The target is a bacterial cold-shock protein: MLPAPRRRSTASEGPRESGTVKWFNTSKGFGFISRDQGEDVFVHFRAIRGEGHRVLEEGQRVEFVVARREKGLQAEDVQPLD

The starting binder is a 126-residue nanobody: QVQLQESGGGLVQPGGSLRLSCAASGFTFSEYDMYWVRQAPEKGLEWVSTILYNGNRKYYKDSVKGRFTVSRDNAKNTLYLQMNSLKPEDAAQYYCAKDNSPDDFAYSPLDDFLYRGQGTQVTVSS

In silico complex, binder last:
Amino acid sequence: MLPAPRRRSTASEGPRESGTVKWFNTSKGFGFISRDQGEDVFVHFRAIRGEGHRVLEEGQRVEFVVARREKGLQAEDVQPLD
Amino acid sequence: QVQLQESGGGLVQPGGSLRLSCAASGFTFSEYDMYWVRQAPEKGLEWVSTILYNGNRKYYKDSVKGRFTVSRDNAKNTLYLQMNSLKPEDAAQYYCAKDNSPDDFAYSPLDDFLYRGQGTQVTVSS
Repeated sequence: MLPAPRRRSTASEGPRESGTVKWFNTSKGFGFISRDQGEDVFVHFRAIRGEGHRVLEEGQRVEFVVARREKGLQAEDVQPLD
Repeated sequence: QVQLQESGGGLVQPGGSLRLSCAASGFTFSEYDMYWVRQAPEKGLEWVSTILYNGNRKYYKDSVKGRFTVSRDNAKNTLYLQMNSLKPEDAAQYYCAKDNSPDDFAYSPLDDFLYRGQGTQVTVSS
């Protein structure tokens, strides 16, 4: 087994941001968040904290990390702020 | 079989306008939310606009809000994007998109959740 360097920070370890859910398709489980600063970011239901049927609502305030993936930026570790 | 055919792209000057069209077939168009997305060279796919299945709500990326208008004609199975006040940063291949019905919700980028057509090129000369 080859030891690999694990010093690089993953995108999920970046600073947490807040934003407002712009829209979310509840049947397909994806949508977009309007960041308080920066461009709108994609969110998938699997990135929302919790189990089972994880959805967001338009206008909902959320906290999350923005991760760079091979095909673009997306929100991870998304948690409602109330 | 789902088909989406975009048209209406072209070369415009900054401040100009274009109207994109998307002819849809192979699914019940009026039952699906529809999307416009775009991709510039060597960049990821970027969401631009969403319109609900019945046209009652429309959503826009912040940088295009007030300049772009999405609309749909469910009787003609056609999606539109009116683009006004075009800027060089709007230049991209524009795609009409329908939500993909995948049974895989693994951690995936936007491209995996949308079925899109071949696209139409928008070029804004500076």

The site centres on the target's strands, which display Trp23, Phe30, Phe32, Phe42 and His44. Nearby loops carry charged residues, including Lys28, Glu58 and Lys71. Numbering is sequential along each chain and follows no antibody scheme. Nothing here is measured: all structures and effects on binding are computed.

Each variant is built on the parent sequence, meaning the best design so far, and compared with it.

## Variant 1: an arginine in CDR3

Is Tyr107Arg good or bad for binding?

Prediction: Bad. The mutation trades an aromatic ring for a flexible, positively charged side chain. Neither the starting nanobody nor this variant can be placed reliably on the target, so contacts cannot explain the decline. The parent sequence stays.

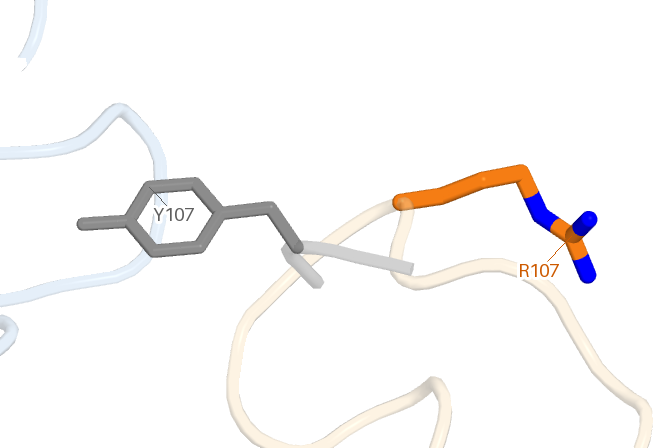
Tyr107Arg, with the old side chain gray and the new one orange; target residues, blue in close-ups, are too distant to appear here. Only one of the repeated predictions is pictured each time, with dashes for its possible hydrogen bonds; the description keeps to bonds found in a majority of the models.

## Variant 2: a smaller side chain

Does Phe113Val bind less or more avidly than the parent sequence?

Prediction: More avidly. The nanobody now takes a credible pose, with Val113 of CDR3 resting against target Phe30 and Phe42. A nonpolar side chain plausibly suits these rings, though without a reliable earlier pose it is unclear why phenylalanine does worse. Val113 is carried forward.

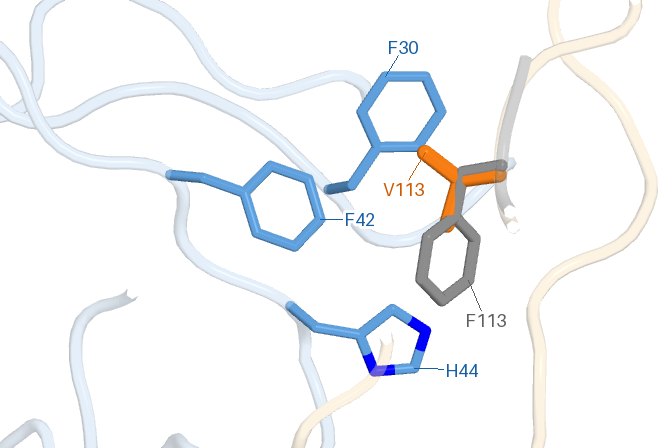
Phe113Val beside target Phe30, Phe42 and His44.

## Variant 3: an added hydroxyl

Which label fits Ala106Ser: beneficial, detrimental or neutral?

Prediction: Neutral. Alanine and serine at this CDR3 position both just graze target His44 and Arg46, so the hydroxyl seems to have little to do. The mutation is set aside.

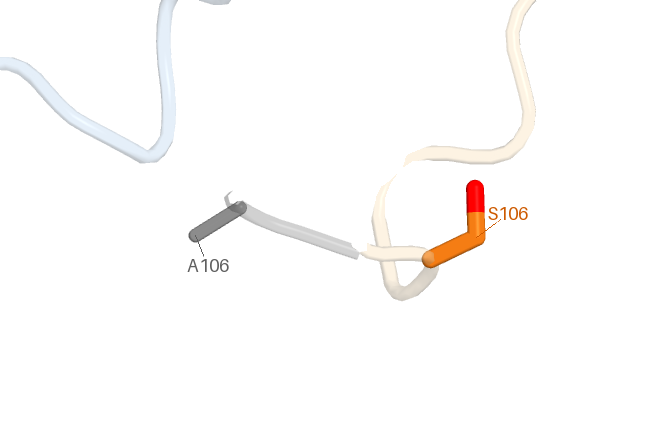
Ala106Ser, with no target residue near enough to draw.

## Variant 4: CDR1 and CDR3 together

Is it true that Asp33Gly + Tyr35Glu + Tyr107Gly binds more poorly than the parent sequence?

Prediction: Yes, far more poorly. In the parent's CDR1, Asp33 and Tyr35 hydrogen-bond to target Asn25, and Tyr35 lies against target Trp23 and Phe30. Tyr107 in CDR3 only brushes target Gln74. The variant has no dependable pose and is dropped. The CDR1 losses are a likely cause, but this combination cannot apportion blame.

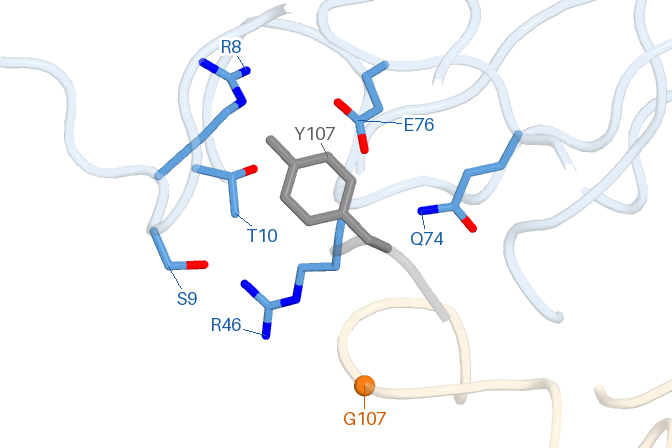
Tyr107Gly laid onto the parent's pose, near target residues including Arg46, Gln74 and Glu76.

## Variant 5: three aspartates

Should Asp99Val + Asp103Ser + Asp104Ile bind worse than the parent sequence?

Prediction: Yes, much worse. The parent's Asp99 forms a salt bridge with target Lys28 and touches target Phe30. Its Asp103 skims target Arg46, with which Asp104 makes a backbone hydrogen bond. Stripping three negative charges from CDR3 near these basic residues may be why no convincing pose remains. None is kept.

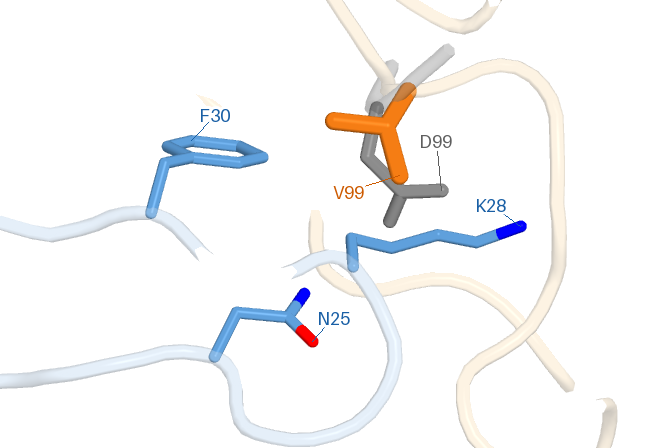
Asp99Val laid onto the parent's pose, with target Asn25, Lys28 and Phe30.

## Variant 6: position 35 alone

Good or bad for binding: Tyr35Asp?

Prediction: Very bad. This CDR1 mutation is enough to leave the pose uncertain. Tyrosine offers a ring to target Trp23 and Phe30 and a hydrogen bond to target Asn25. Aspartate is probably too short for both jobs, and its charge would be costly to bury. Tyr35 stays.

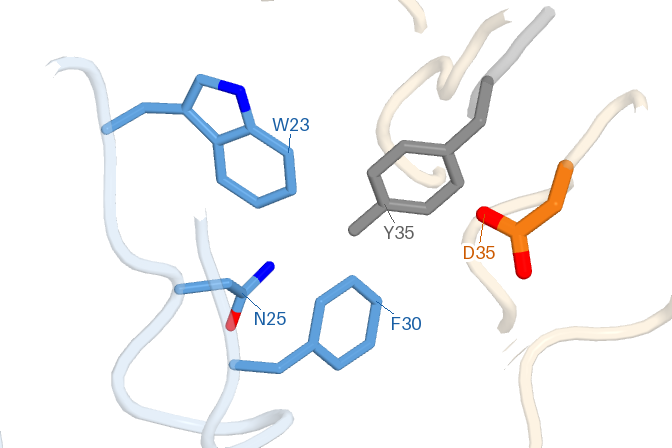
Tyr35Asp with target Trp23, Asn25 and Phe30.

## Variant 7: one smaller, two larger

Does Asp33Gly + Ser108Arg + Leu114Tyr bind less or more avidly than the parent sequence?

Prediction: Far less avidly. Glycine removes the CDR1 side chain that bonds to target Asn25. In CDR3, bulkier residues replace Ser108, which lightly touches target Phe42, His44 and Gln74, and Leu114, which leans on target Phe30. A lost bond or crowding could be responsible, but there is no trustworthy pose to tell. The variant is discarded.

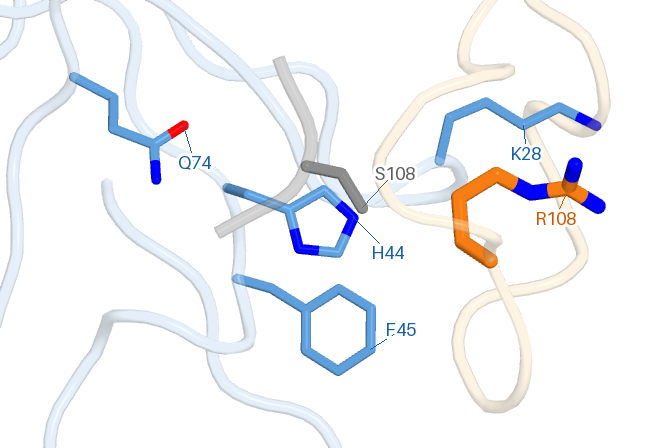
Ser108Arg laid onto the parent's pose, with target Lys28, His44, Phe45 and Gln74.

## Variant 8: a ring at position 110

Is Leu110Phe beneficial, detrimental or neutral?

Prediction: Beneficial. Both residues at this CDR3 position sit against target Phe32 and Phe42, but a broad, flat ring probably covers those aromatics better. Binder Tyr107 also gains a hydrogen bond to target Gln74. Phe110 joins the parent sequence.

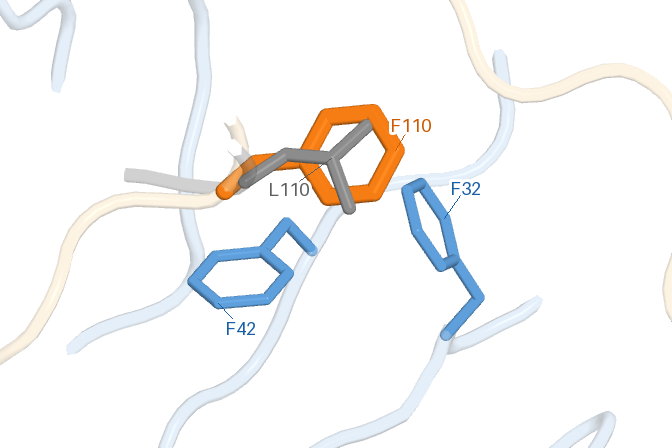
Leu110Phe with target Phe32 and Phe42.

## Variant 9: polar to nonpolar

Is it true that Asn100Leu binds more poorly than the parent sequence?

Prediction: Yes, by a wide margin. Neither residue at this CDR3 position keeps a steady contact with the target, so the effect looks indirect, perhaps through loop shape. Binder Tyr107 loses its packing against target His44 and Arg46, while binder Asp62 gains hydrogen bonds to target Ser34 and Asp40. Asn100 is retained.

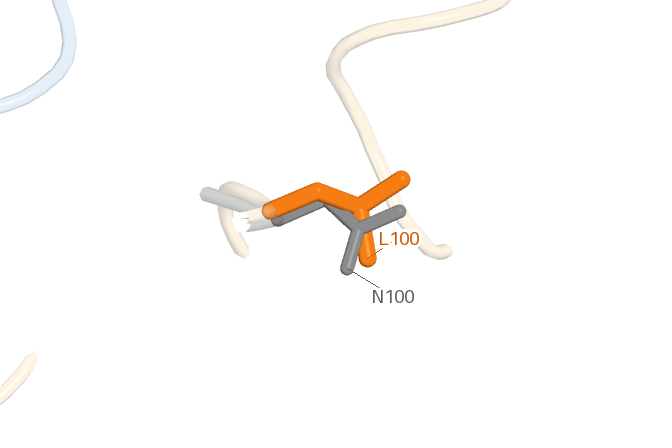
Asn100Leu, with no target residue within drawing range.

## Variant 10: CDR2 and CDR3 together

Should we expect Arg57Lys + Pro109Phe + Asp111Glu to bind worse than the parent sequence?

Prediction: No, it should bind better. In CDR2, Lys57 preserves the salt bridge to target Glu58. In CDR3, Pro109 meets only target Lys71, whereas Phe109 spreads across target Arg69, Lys71 and Gln74. Glu111 here barely reaches target Lys71, the salt-bridge partner of Asp111.

Elsewhere, binder Tyr107 exchanges its contacts for a backbone hydrogen bond to target His44, binder Ser108 settles against that histidine, and binder Asp33 regains its bond to target Asn25. The new ring's wider reach is a plausible source of the gain, but is not tested alone. All three mutations go forward.

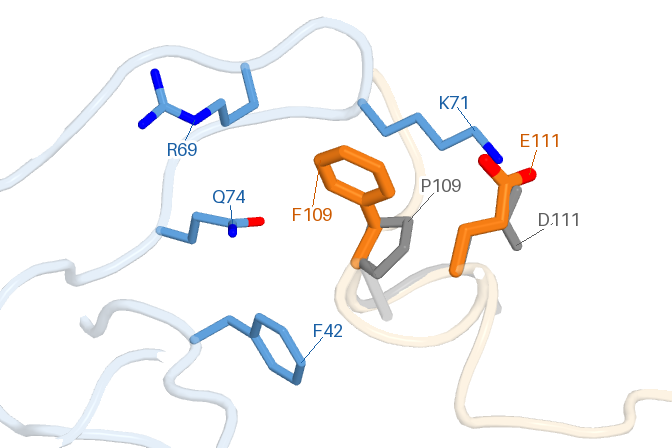
Pro109Phe + Asp111Glu with target Phe42, Arg69, Lys71 and Gln74.

## Variant 11: small and polar residues

Is Leu52Asn + Ala106Ser + Ser108Gly good or bad for binding?

Prediction: Neither. Position 52 in CDR2 has no lasting target contact either way. In CDR3, Ser106 comes just within reach of target His44 and Arg46, while Gly108 gives up packing on His44 and grazes target Phe42 and Gln74. Binder Asp104 gains a backbone hydrogen bond and binder Tyr107 loses one, so small effects may cancel. The parent sequence is unchanged.

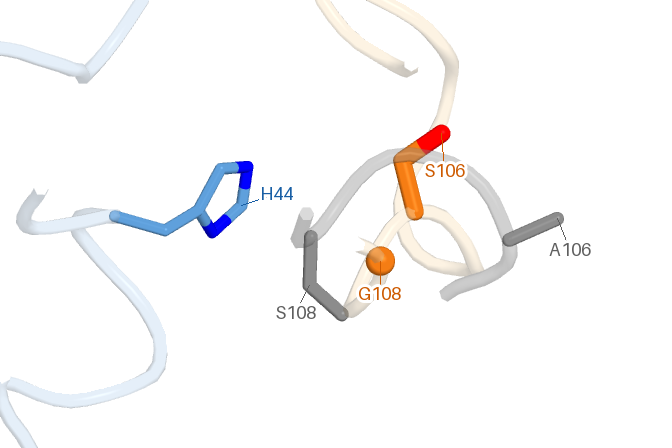
Ser108Gly + Ala106Ser with target His44.

## Variant 12: moving a charge

Does Asp99Ala + Ser101Asp + Ala106Ser bind less or more avidly than the parent sequence?

Prediction: More avidly. The salt bridge to target Lys28 moves along CDR3, from Asp99 to Asp101, replacing the hydrogen bond made by Ser101. Ala99 still fits against target Lys28 and Phe30, and Ser106 faintly touches target Met1. Keeping the ion pair while removing a charge beside an aromatic ring may help, although neither change is isolated. All three are adopted.

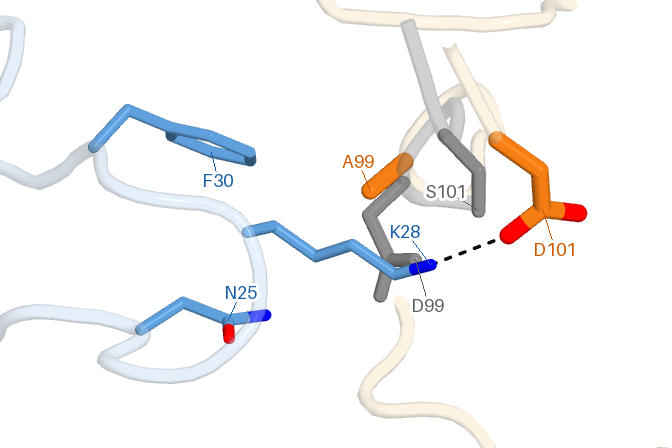
Asp99Ala + Ser101Asp with target Asn25, Lys28 and Phe30.

## Variant 13: one more carbon

Which describes Val113Leu: beneficial, detrimental or neutral?

Prediction: Neutral. Leucine keeps this CDR3 position against target Phe30 and Phe42 and adds target His44. Binder Asn100 also gains a backbone hydrogen bond to target Lys28. Possibly offsetting this, binder Ser108 loses its packing on His44, and binder Glu46 nears the like-charged target Glu39. Val113 remains.

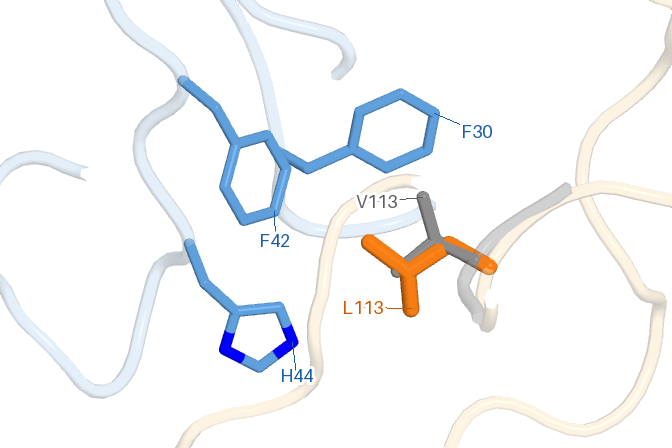
Val113Leu with target Phe30, Phe42 and His44.

## Variant 14: hydroxyl to amide

Is it true that Ser108Asn weakens binding?

Prediction: No, binding is comparable. Both small polar residues rest against target His44, suggesting some latitude at this CDR3 position. The parent sequence keeps serine.

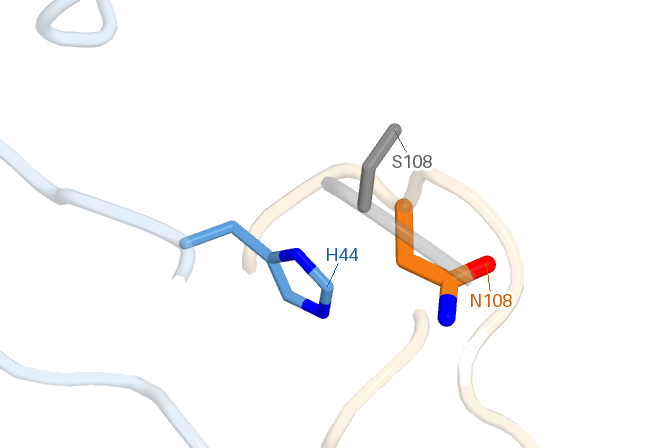
Ser108Asn beside target His44.

## Variant 15: a tyrosine in CDR2

Should Lys57Tyr bind worse than the parent sequence?

Prediction: Yes, far worse. The salt bridge to target Glu58 disappears, and the nanobody adopts a different pose, with Tyr57 against target Phe45 and His53 and hydrogen-bonded to the latter's backbone. Since arginine and lysine both make the bridge, a positive charge here probably helps orient the binder. Lys57 stays.

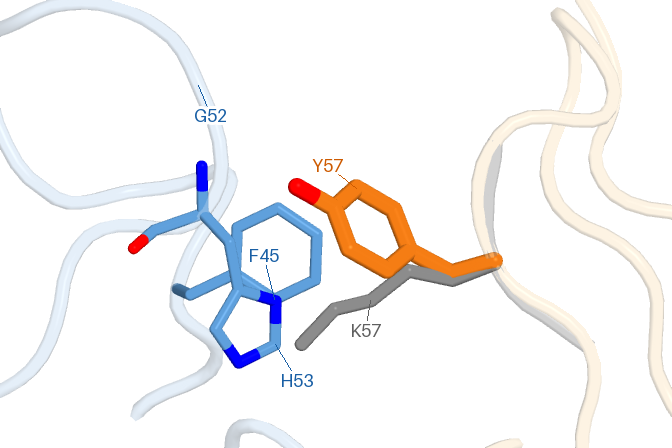
Lys57Tyr with target Phe45, Gly52 and His53, the parent laid onto the variant's pose.

## Variant 16: two reversions and a threonine

Good or bad for binding: Lys57Arg + Ser108Thr + Val113Phe?

Prediction: Neither good nor bad. Arg57 in CDR2 keeps the bridge to target Glu58. In CDR3, Thr108 swaps packing for backbone hydrogen bonds to target His44 and Gln74. Phe113 meets target His44 as well as Phe30 and Phe42, and binder Phe110 also reaches target Phe30. Valine's earlier advantage over phenylalanine may therefore depend on its neighbours. The parent sequence stands.

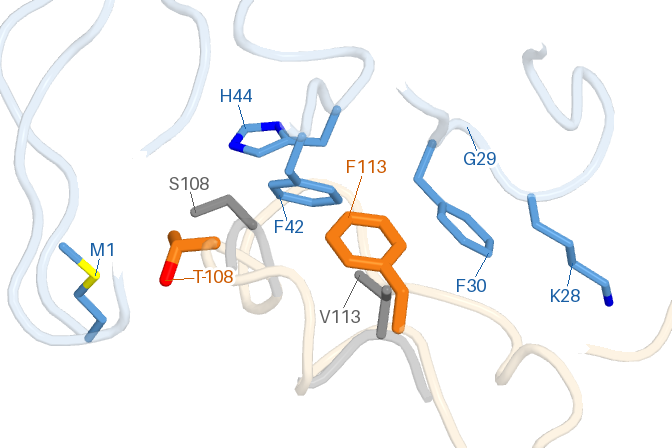
Val113Phe + Ser108Thr with target residues including Phe30, Phe42 and His44.

## Variant 17: redistributing tyrosines

Does Tyr59Met + Ser106Tyr + Asp112Tyr bind less or more avidly than the parent sequence?

Prediction: Much less avidly. Tyr59 in CDR2 lies against target Lys22, Trp23 and Glu58 and hydrogen-bonds to that glutamate; methionine has neither its ring nor its hydroxyl. The new CDR3 tyrosines add bulk where Ser106 and Asp112 only brush target Met1 and Lys71, respectively. Any of these could explain why the pose becomes unreliable, and none is kept.

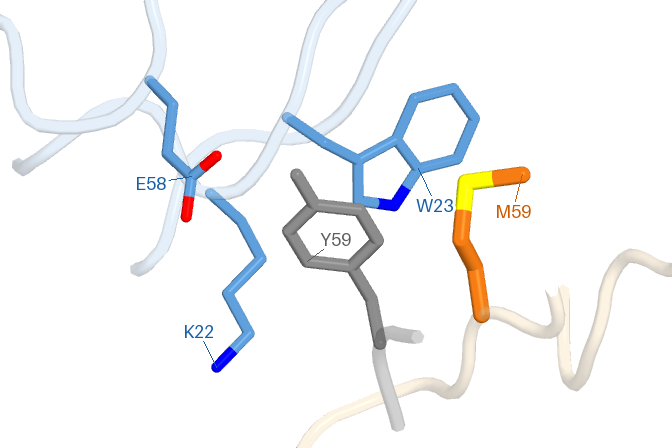
Tyr59Met with target Lys22, Trp23 and Glu58.

## What this target wants

The best design is variant 12, predicted to bind far better than the start. It carries Arg57Lys + Asp99Ala + Ser101Asp + Ala106Ser + Pro109Phe + Leu110Phe + Asp111Glu + Phe113Val.

Its sequence is: QVQLQESGGGLVQPGGSLRLSCAASGFTFSEYDMYWVRQAPEKGLEWVSTILYNGNKKYYKDSVKGRFTVSRDNAKNTLYLQMNSLKPEDAAQYYCAKANDPDDFSYSFFEDVLYRGQGTQVTVSS

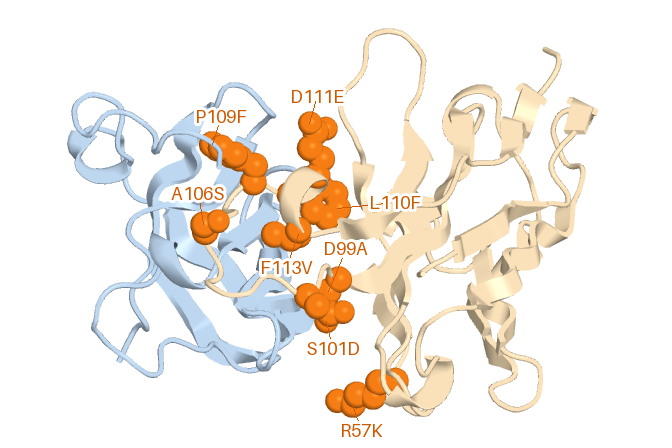
The final complex, with the target pale blue, the binder pale orange and side chains that differ from the start as orange spheres.

The predictions favor nonpolar cover for the target's aromatic face of Trp23, Phe30, Phe32 and Phe42. The binder supplies it with Tyr35, framework Trp47, Tyr59, Ala99, Phe110, Val113 and Leu114. Single mutations support tyrosine over aspartate at 35 and phenylalanine over leucine at 110, while 113 takes valine or leucine about equally well. Binder Phe109 extends the packing to target Arg69, Lys71 and Gln74.

Around that core, they favor complementary polar groups: a positive residue at binder 57 for target Glu58, and Asp33 and Tyr35 for target Asn25. In the final model, binder Asp62, Asp101 and Glu111 form salt bridges with target Lys22, Lys28 and Lys71, respectively, though the last is not present in every model. Small residues serve at binder 106 and 108.

The predictions argue against an acid at binder 35, giving up the charge at 57, and leucine at 100, even though that position has no steady target contact in the final design. With less certainty about the individual culprit, they also disfavor combinations that strip CDR3 of several acids or remove Asp33 or Tyr59.